# Antibody Fv design against a gammaproteobacterial thioesterase superfamily protein

The target was a thioesterase superfamily protein from Gammaproteobacteria, and the sequence used may be one domain of it.

Target sequence: MTSDDKIPAGFHLVEAAPGFDVHMGNIYIKEAGEKKVLGFRVQDYHLNKAGTCHGGVLTYLADMQLVAVQDQISSNNFHFPTKNLDIDFIAPVPRGAWLEIEADLVRETKGTLYSHAVMKVDDRIVVRTTACYHIAQ

The binder was an antibody Fv, with starting sequences: VH: EVQLVESGGGLVQPGGSLRLSCAASGFPFSLHFMSWVRQAPGKGPEWVANINLSNRHTHYVDSVKGRFTISRDNAKNSLYLQMNSLRAEDTAVYYCARIYFFYGFFAYWGQGTLVTVSS VL: DIQMTQSPSSLSASVGDRVTVTCRASEFVNVYVNWYQQKPGKAPKVLIYAASYLQSGVPSRFSGSGSGTDFTLTISSLQPEDFATYYCQQSYSSDATFGQGTKLEIK

The site took in a loop from H12 to P18, strand residues around E31 and K36, a helical stretch from L66 to Q72, and the following loop from I73 to F80. Binder residues carry VH or VL, numbered sequentially along each chain, and residues without a prefix are the target's. All structures and outcomes here were computed, with a structure prediction model deciding each comparison and no assay behind it. Each mutant was built on the incumbent, the best design up to that point, and compared with it.

1. The mutations were VH N52A+R56K, both in CDR-H2. VH N52 had hydrogen-bonded to the backbone of I73, while VH R56 had only grazed E34. Versus the incumbent, the mutant was predicted to be the stronger binder, and both mutations were carried forward. VH A52 lay just within reach of D71, and VH K56 made no lasting contact with the target. The hydrogen bond to I73 was evidently dispensable, but the contacts did not explain the gain, and neither mutation was tested alone.

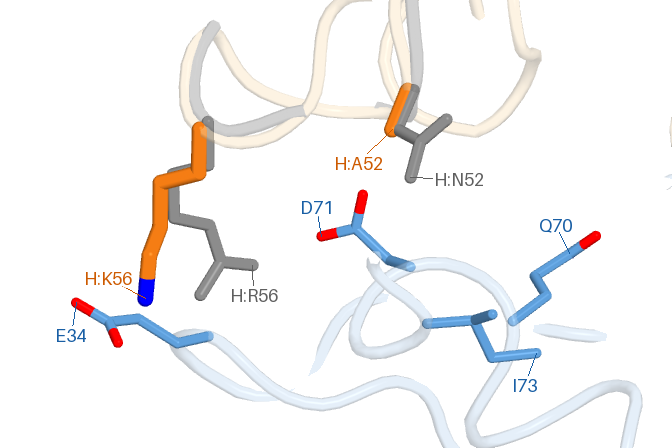
VH N52A+R56K with target residues E34, Q70, D71 and I73, showing old side chains in gray, new ones in orange and the target's residues in blue. Dashes in these pictures mark polar contacts in a single prediction; the text follows the consensus of the predictions, so the two can differ.

2. VH L31K changed a CDR-H1 leucine that had nestled among H12, I29, E31 and K36. With the lysine present, the binder's hold on the target was expected to loosen greatly, and the incumbent stayed. The model could not place this mutant on the target with confidence. Although E31 might have offered a salt bridge, the leucine had probably been covering I29 and the nonpolar parts of its neighbours. A lysine would have brought a charge into that patch, close to the like charge of K36.

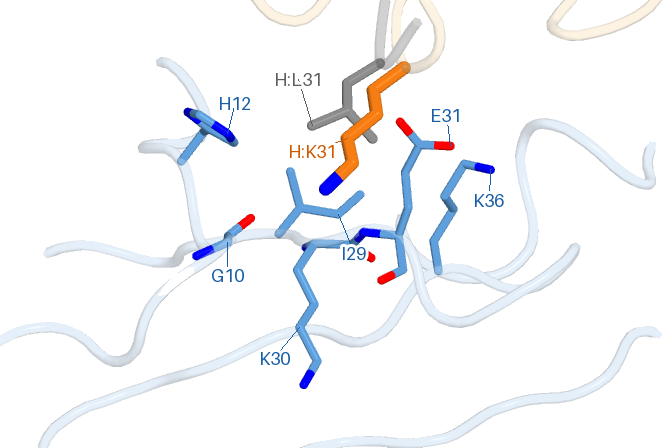
VH L31K laid onto the earlier design's pose, with target residues H12, I29, K30, E31 and K36.

3. The mutations were VH F102Y+VL Y49F. VH F102, in CDR-H3, had sat against L66, V67, Q70 and F80, with a backbone hydrogen bond to H79, and the framework residue VL Y49 had rested on P18. The pair weakened predicted binding by a large margin and was dropped. VL F49 still met P18, but VH Y102 lost the whole cluster and only brushed H79. The VH change was therefore the likelier cause, though it was not isolated: a largely hydrophobic pocket may have had neither room nor a partner for the added hydroxyl.

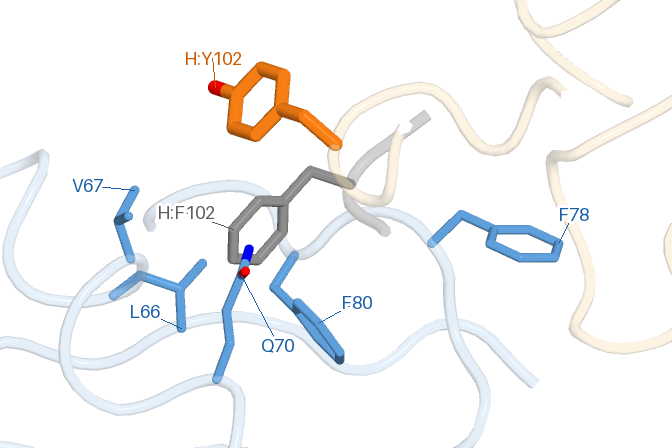
VH F102Y with target residues L66, V67, Q70, F78 and F80.

4. VH H59L replaced a CDR-H2 histidine that had hydrogen-bonded to the backbone of S74 and leaned on N76. By the model's reckoning, the mutant was a far weaker binder than the incumbent, and it was discarded. No reliable bound arrangement emerged. Leucine is of similar size but cannot hydrogen-bond through its side chain, so this serine- and asparagine-rich loop probably needed a polar partner here.

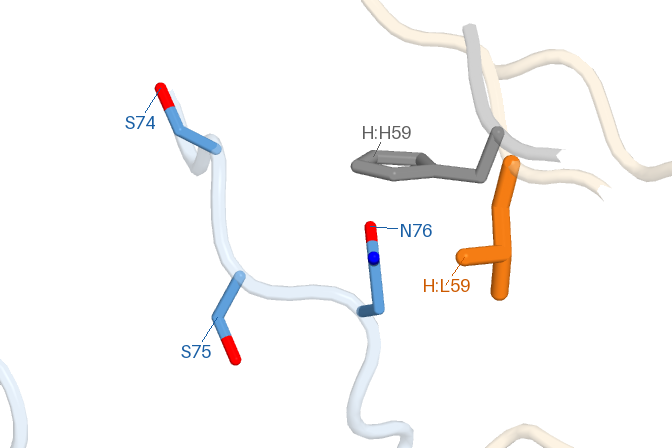
VH H59L with target residues S74, S75 and N76.

5. VL Y53L altered a CDR-L2 tyrosine that had lain against P18. Against the incumbent, the mutant was the weaker binder in the prediction and was not kept. VL L53 had no consistent contact with the target. Proline rings stack well on aromatic faces, and a shorter, branched leucine presumably could not supply the same surface.

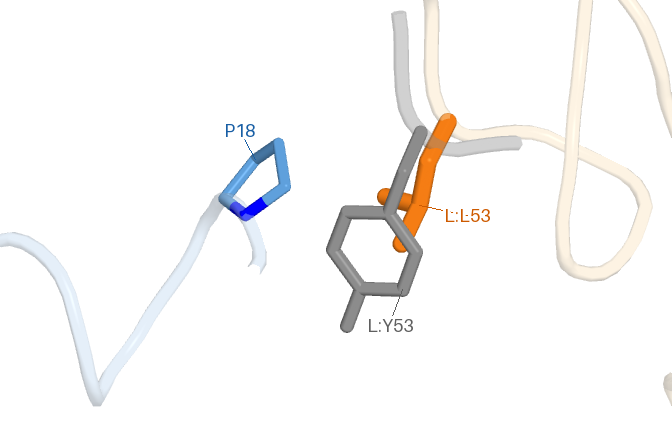
VL Y53L with target residue P18.

6. The mutations were VH L53G+VL A96F. VH L53, in CDR-H2, had touched K36 and D71 and made a backbone hydrogen bond to D71, while VL A96, in CDR-L3, had no regular target contact. With both present, the modelled hold on the target tightened, and this mutant became the incumbent. VH G53 kept the backbone bond, and VL F96 reached N76 and F78. Elsewhere, VH H57 gained a hydrogen bond to the Q72 backbone, VH L31 met K30 and VH F33 met F78, while VH F102 lost Q70 and VL S91 lost F78. Removing a leucine from between charged residues may have let CDR-H2 settle closer, and the new ring may have filled a gap, but this comparison could not separate the two.

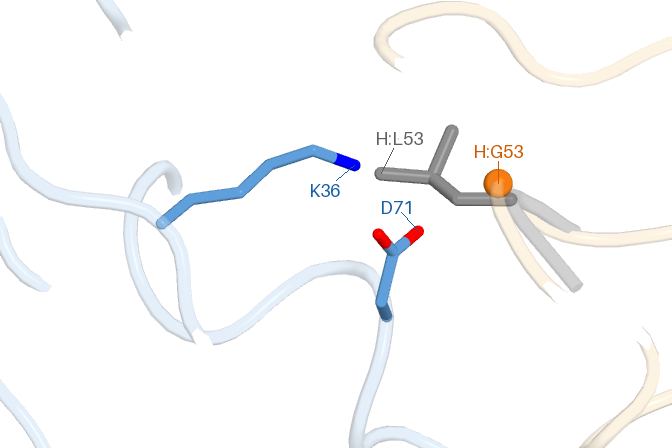
VH L53G with target residues K36 and D71.

7. VL S94D changed a CDR-L3 serine that had touched N76 and made backbone hydrogen bonds to N76 and N77. The mutation had essentially no effect on predicted binding, so the serine stayed. VL D94 kept both interactions with N76 but lost the bond to N77. At H79, a hydrogen bond from VL Y32 appeared as the one from the VL S91 backbone disappeared. The position seemed to work largely through its main chain, which would explain its indifference to the added charge.

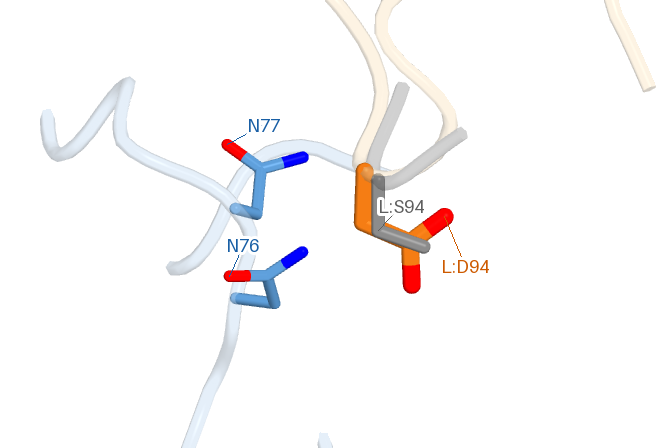
VL S94D with target residues N76 and N77.

8. VH Y100R replaced a CDR-H3 tyrosine whose contact had been a hydrogen bond to the backbone of E15. The model rated the mutant a stronger binder than the incumbent, and the arginine was carried forward. VH R100 retained that bond, lay along E15 and formed a salt bridge with it. VH F102 also picked up F80, and the VL Y92 backbone bonded to N77. The likely reason for the gain was that a long, positive side chain could engage both the backbone and the carboxylate of the glutamate.

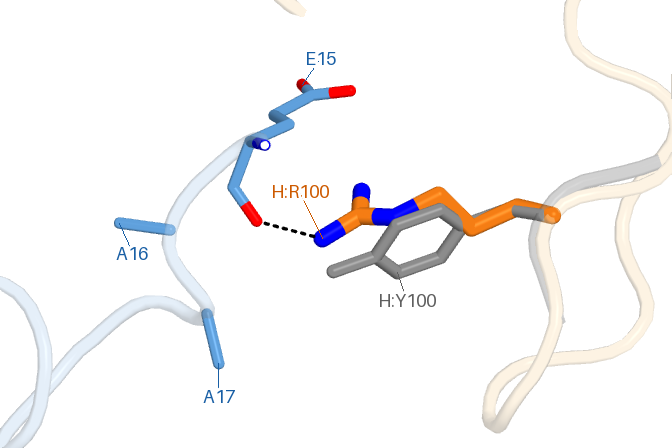
VH Y100R with target residues E15, A16 and A17.

9. The mutations were VH F33I+H57Y. VH F33, in CDR-H1, had contacted Q70 and F78, and VH H57, in CDR-H2, had lain along Q72, I73 and S74 while hydrogen-bonding to the Q72 backbone. Compared with the incumbent, the mutant was predicted to bind more weakly and was set aside. VH I33 reached only F78, and VH Y57 kept its neighbours but lost the hydrogen bond. VH F102 also lost F80, although VH S54 gained contact and a backbone bond with D71. Either the smaller side chain at VH 33 or the missing imidazole at VH 57 could have been responsible.

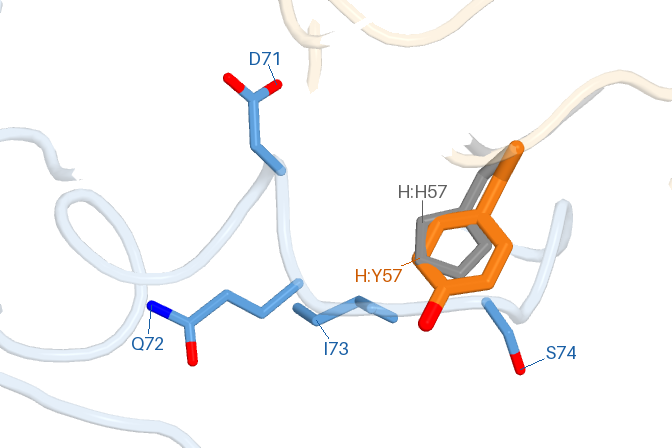
VH H57Y with target residues D71, Q72, I73 and S74.

10. The mutations were VH F102M+VL F96W. VH F102 had been in contact with L66, V67 and F80 and backbone-bonded to H79, and VL F96 had touched N76. With the pair in place, the computed hold on the target stayed about the same, and the incumbent was retained. VH M102 touched only L66, and VL W96 met F78 instead of N76. VH S30 gained contact with E31, and VH R100 lost its bond to the E15 backbone. Set beside the tyrosine mutant, this suggested that the pocket accepted a flexible nonpolar side chain more readily than a hydroxyl-bearing ring, although the tryptophan may have masked a loss.

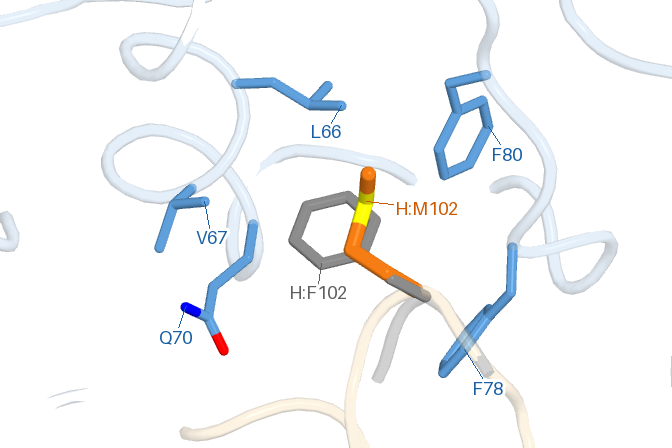
VH F102M with target residues L66, V67, Q70, F78 and F80.

11. VL F96S removed the ring that had rested against N76. The mutation left predicted binding about unchanged and was not adopted. VL S96 made no persistent target contact. Nearby contacts shuffled: VH F33 traded F78 for D71, VH H59 reached S75, and VL Y92 exchanged its bond to N77 for contact with Q137. A large side chain at VL 96 thus seemed unnecessary in this background, which hinted that VH L53G had mattered more in mutant 6.

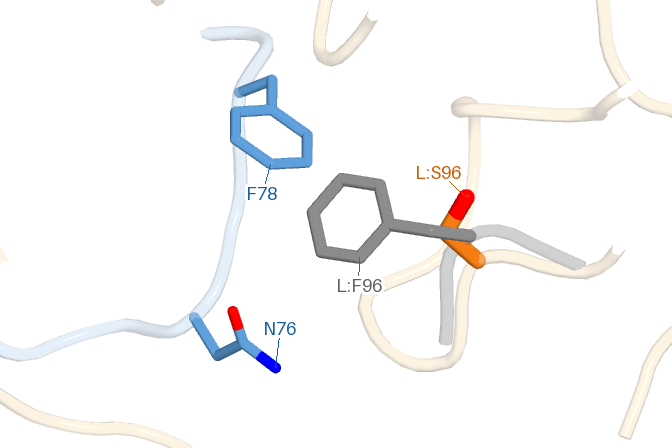
VL F96S with target residues N76 and F78.

12. The mutations were VL Y32K+F96H. VL Y32, in CDR-L1, had lain against H79, and VL F96 against N76. In the model's estimate, the mutant was a weaker binder than the incumbent, and it was dropped. VL K32 still touched H79, VL H96 hydrogen-bonded to N76, and VH F33 gained D71. However, the backbone bonds from VH F102 and VL S91 to H79 were lost, as was that from VL Y92 to N77. Since VL 96 had tolerated other changes, the lysine was the likelier cause, perhaps because an aromatic ring had helped position H79 for those bonds.

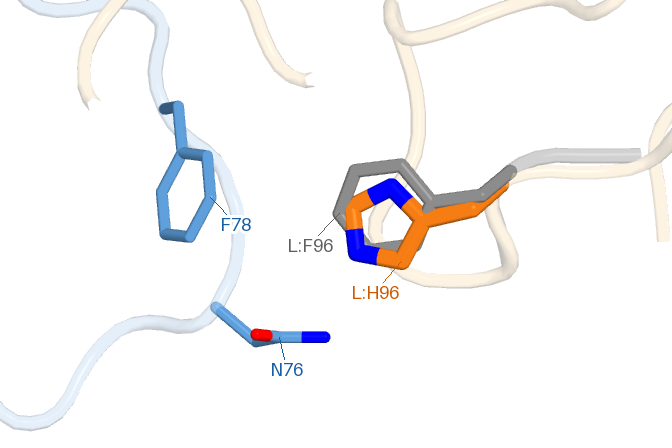
VL F96H with target residues N76 and F78.

13. The mutations were VH I99L+VL Y53R. VH I99, in CDR-H3, had contacted F78, and VL Y53 had covered P18. Next to the incumbent, the mutant was expected to be the weaker binder, so neither mutation was kept. VH L99 still met F78, but VL R53 hardly reached P18, and VL Y49 lost it too. VH F33 lost F78 and VH F102 lost its bond to H79, despite new contacts from VH F102 to Q70 and VL Y92 to Q137. Together with VL Y53L, this suggested that P18 favored an aromatic partner, though a cost from VH I99L could not be excluded.

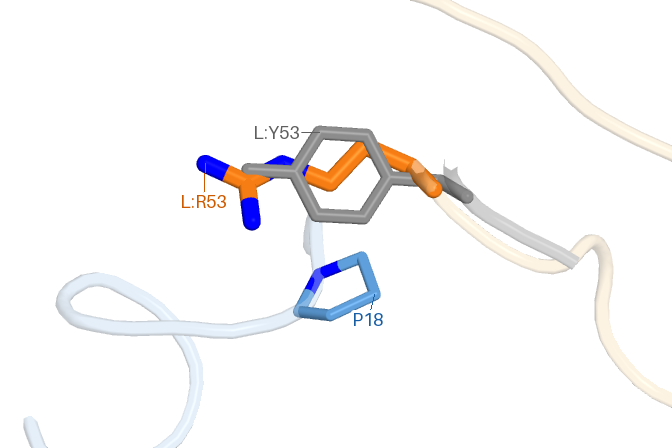
VL Y53R with target residue P18.

14. The mutations were VH I99V+VL Y32F, at residues that had touched F78 and H79 respectively. With both present, the predicted hold on the target was roughly maintained, and the incumbent stood. VH V99 and VL F32 each kept the original partner, although VH F101 lost F80, and the bonds from VH R100 to the E15 backbone and from VL Y92 to N77 disappeared. Both changes preserved side-chain character, suggesting that a branched aliphatic residue sufficed beside F78 and that the ring mattered more than the hydroxyl beside H79.

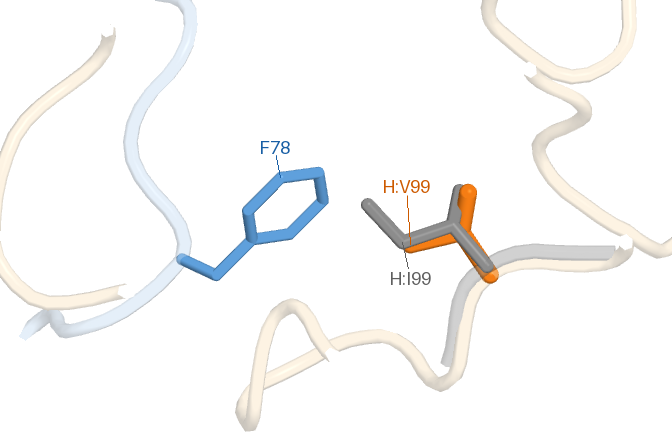
VH I99V with target residue F78.

The best design overall was mutant 8, carrying VH N52A+L53G+R56K+Y100R and VL A96F. It was predicted to bind far better than the starting design, and its interface was modelled with confidence.

Final sequences: VH: EVQLVESGGGLVQPGGSLRLSCAASGFPFSLHFMSWVRQAPGKGPEWVANIAGSNKHTHYVDSVKGRFTISRDNAKNSLYLQMNSLRAEDTAVYYCARIRFFYGFFAYWGQGTLVTVSS VL: DIQMTQSPSSLSASVGDRVTVTCRASEFVNVYVNWYQQKPGKAPKVLIYAASYLQSGVPSRFSGSGSGTDFTLTISSLQPEDFATYYCQQSYSSDFTFGQGTKLEIK

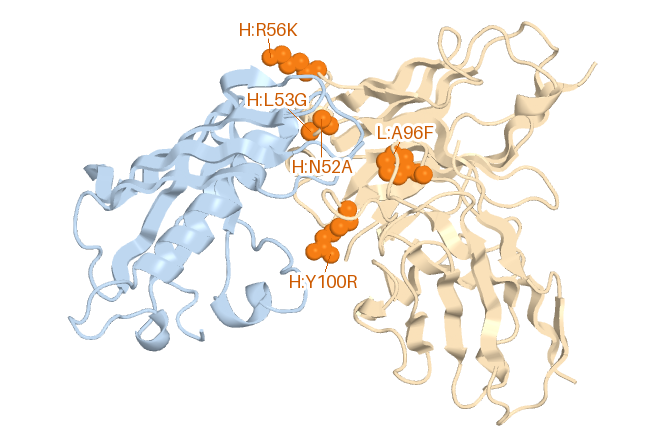
The whole final complex, with the target in pale blue, the binder in pale orange and the side chains that differ from the start as orange spheres.

For this target, the predictions favored nonpolar side chains at two anchors: leucine at VH 31 against H12, I29, E31 and K36, and phenylalanine, or possibly methionine, at VH 102 beside L66, V67 and F80. They favored histidine at VH 59 for the S74 backbone, arginine at VH 100 for E15, and aromatic rings at VL 53 for P18 and, less certainly, VL 32 for H79. Paired mutations lent weaker support to small residues at VH 52 and VH 53, and to keeping VH F33 and VH H57. VL 94 and VL 96 were permissive, and VH 99 accepted valine alongside VL Y32F.

The changes to avoid, by these predictions, were lysine at VH 31, leucine at VH 59, loss of the ring at VL 53, and probably tyrosine at VH 102 and lysine at VL 32.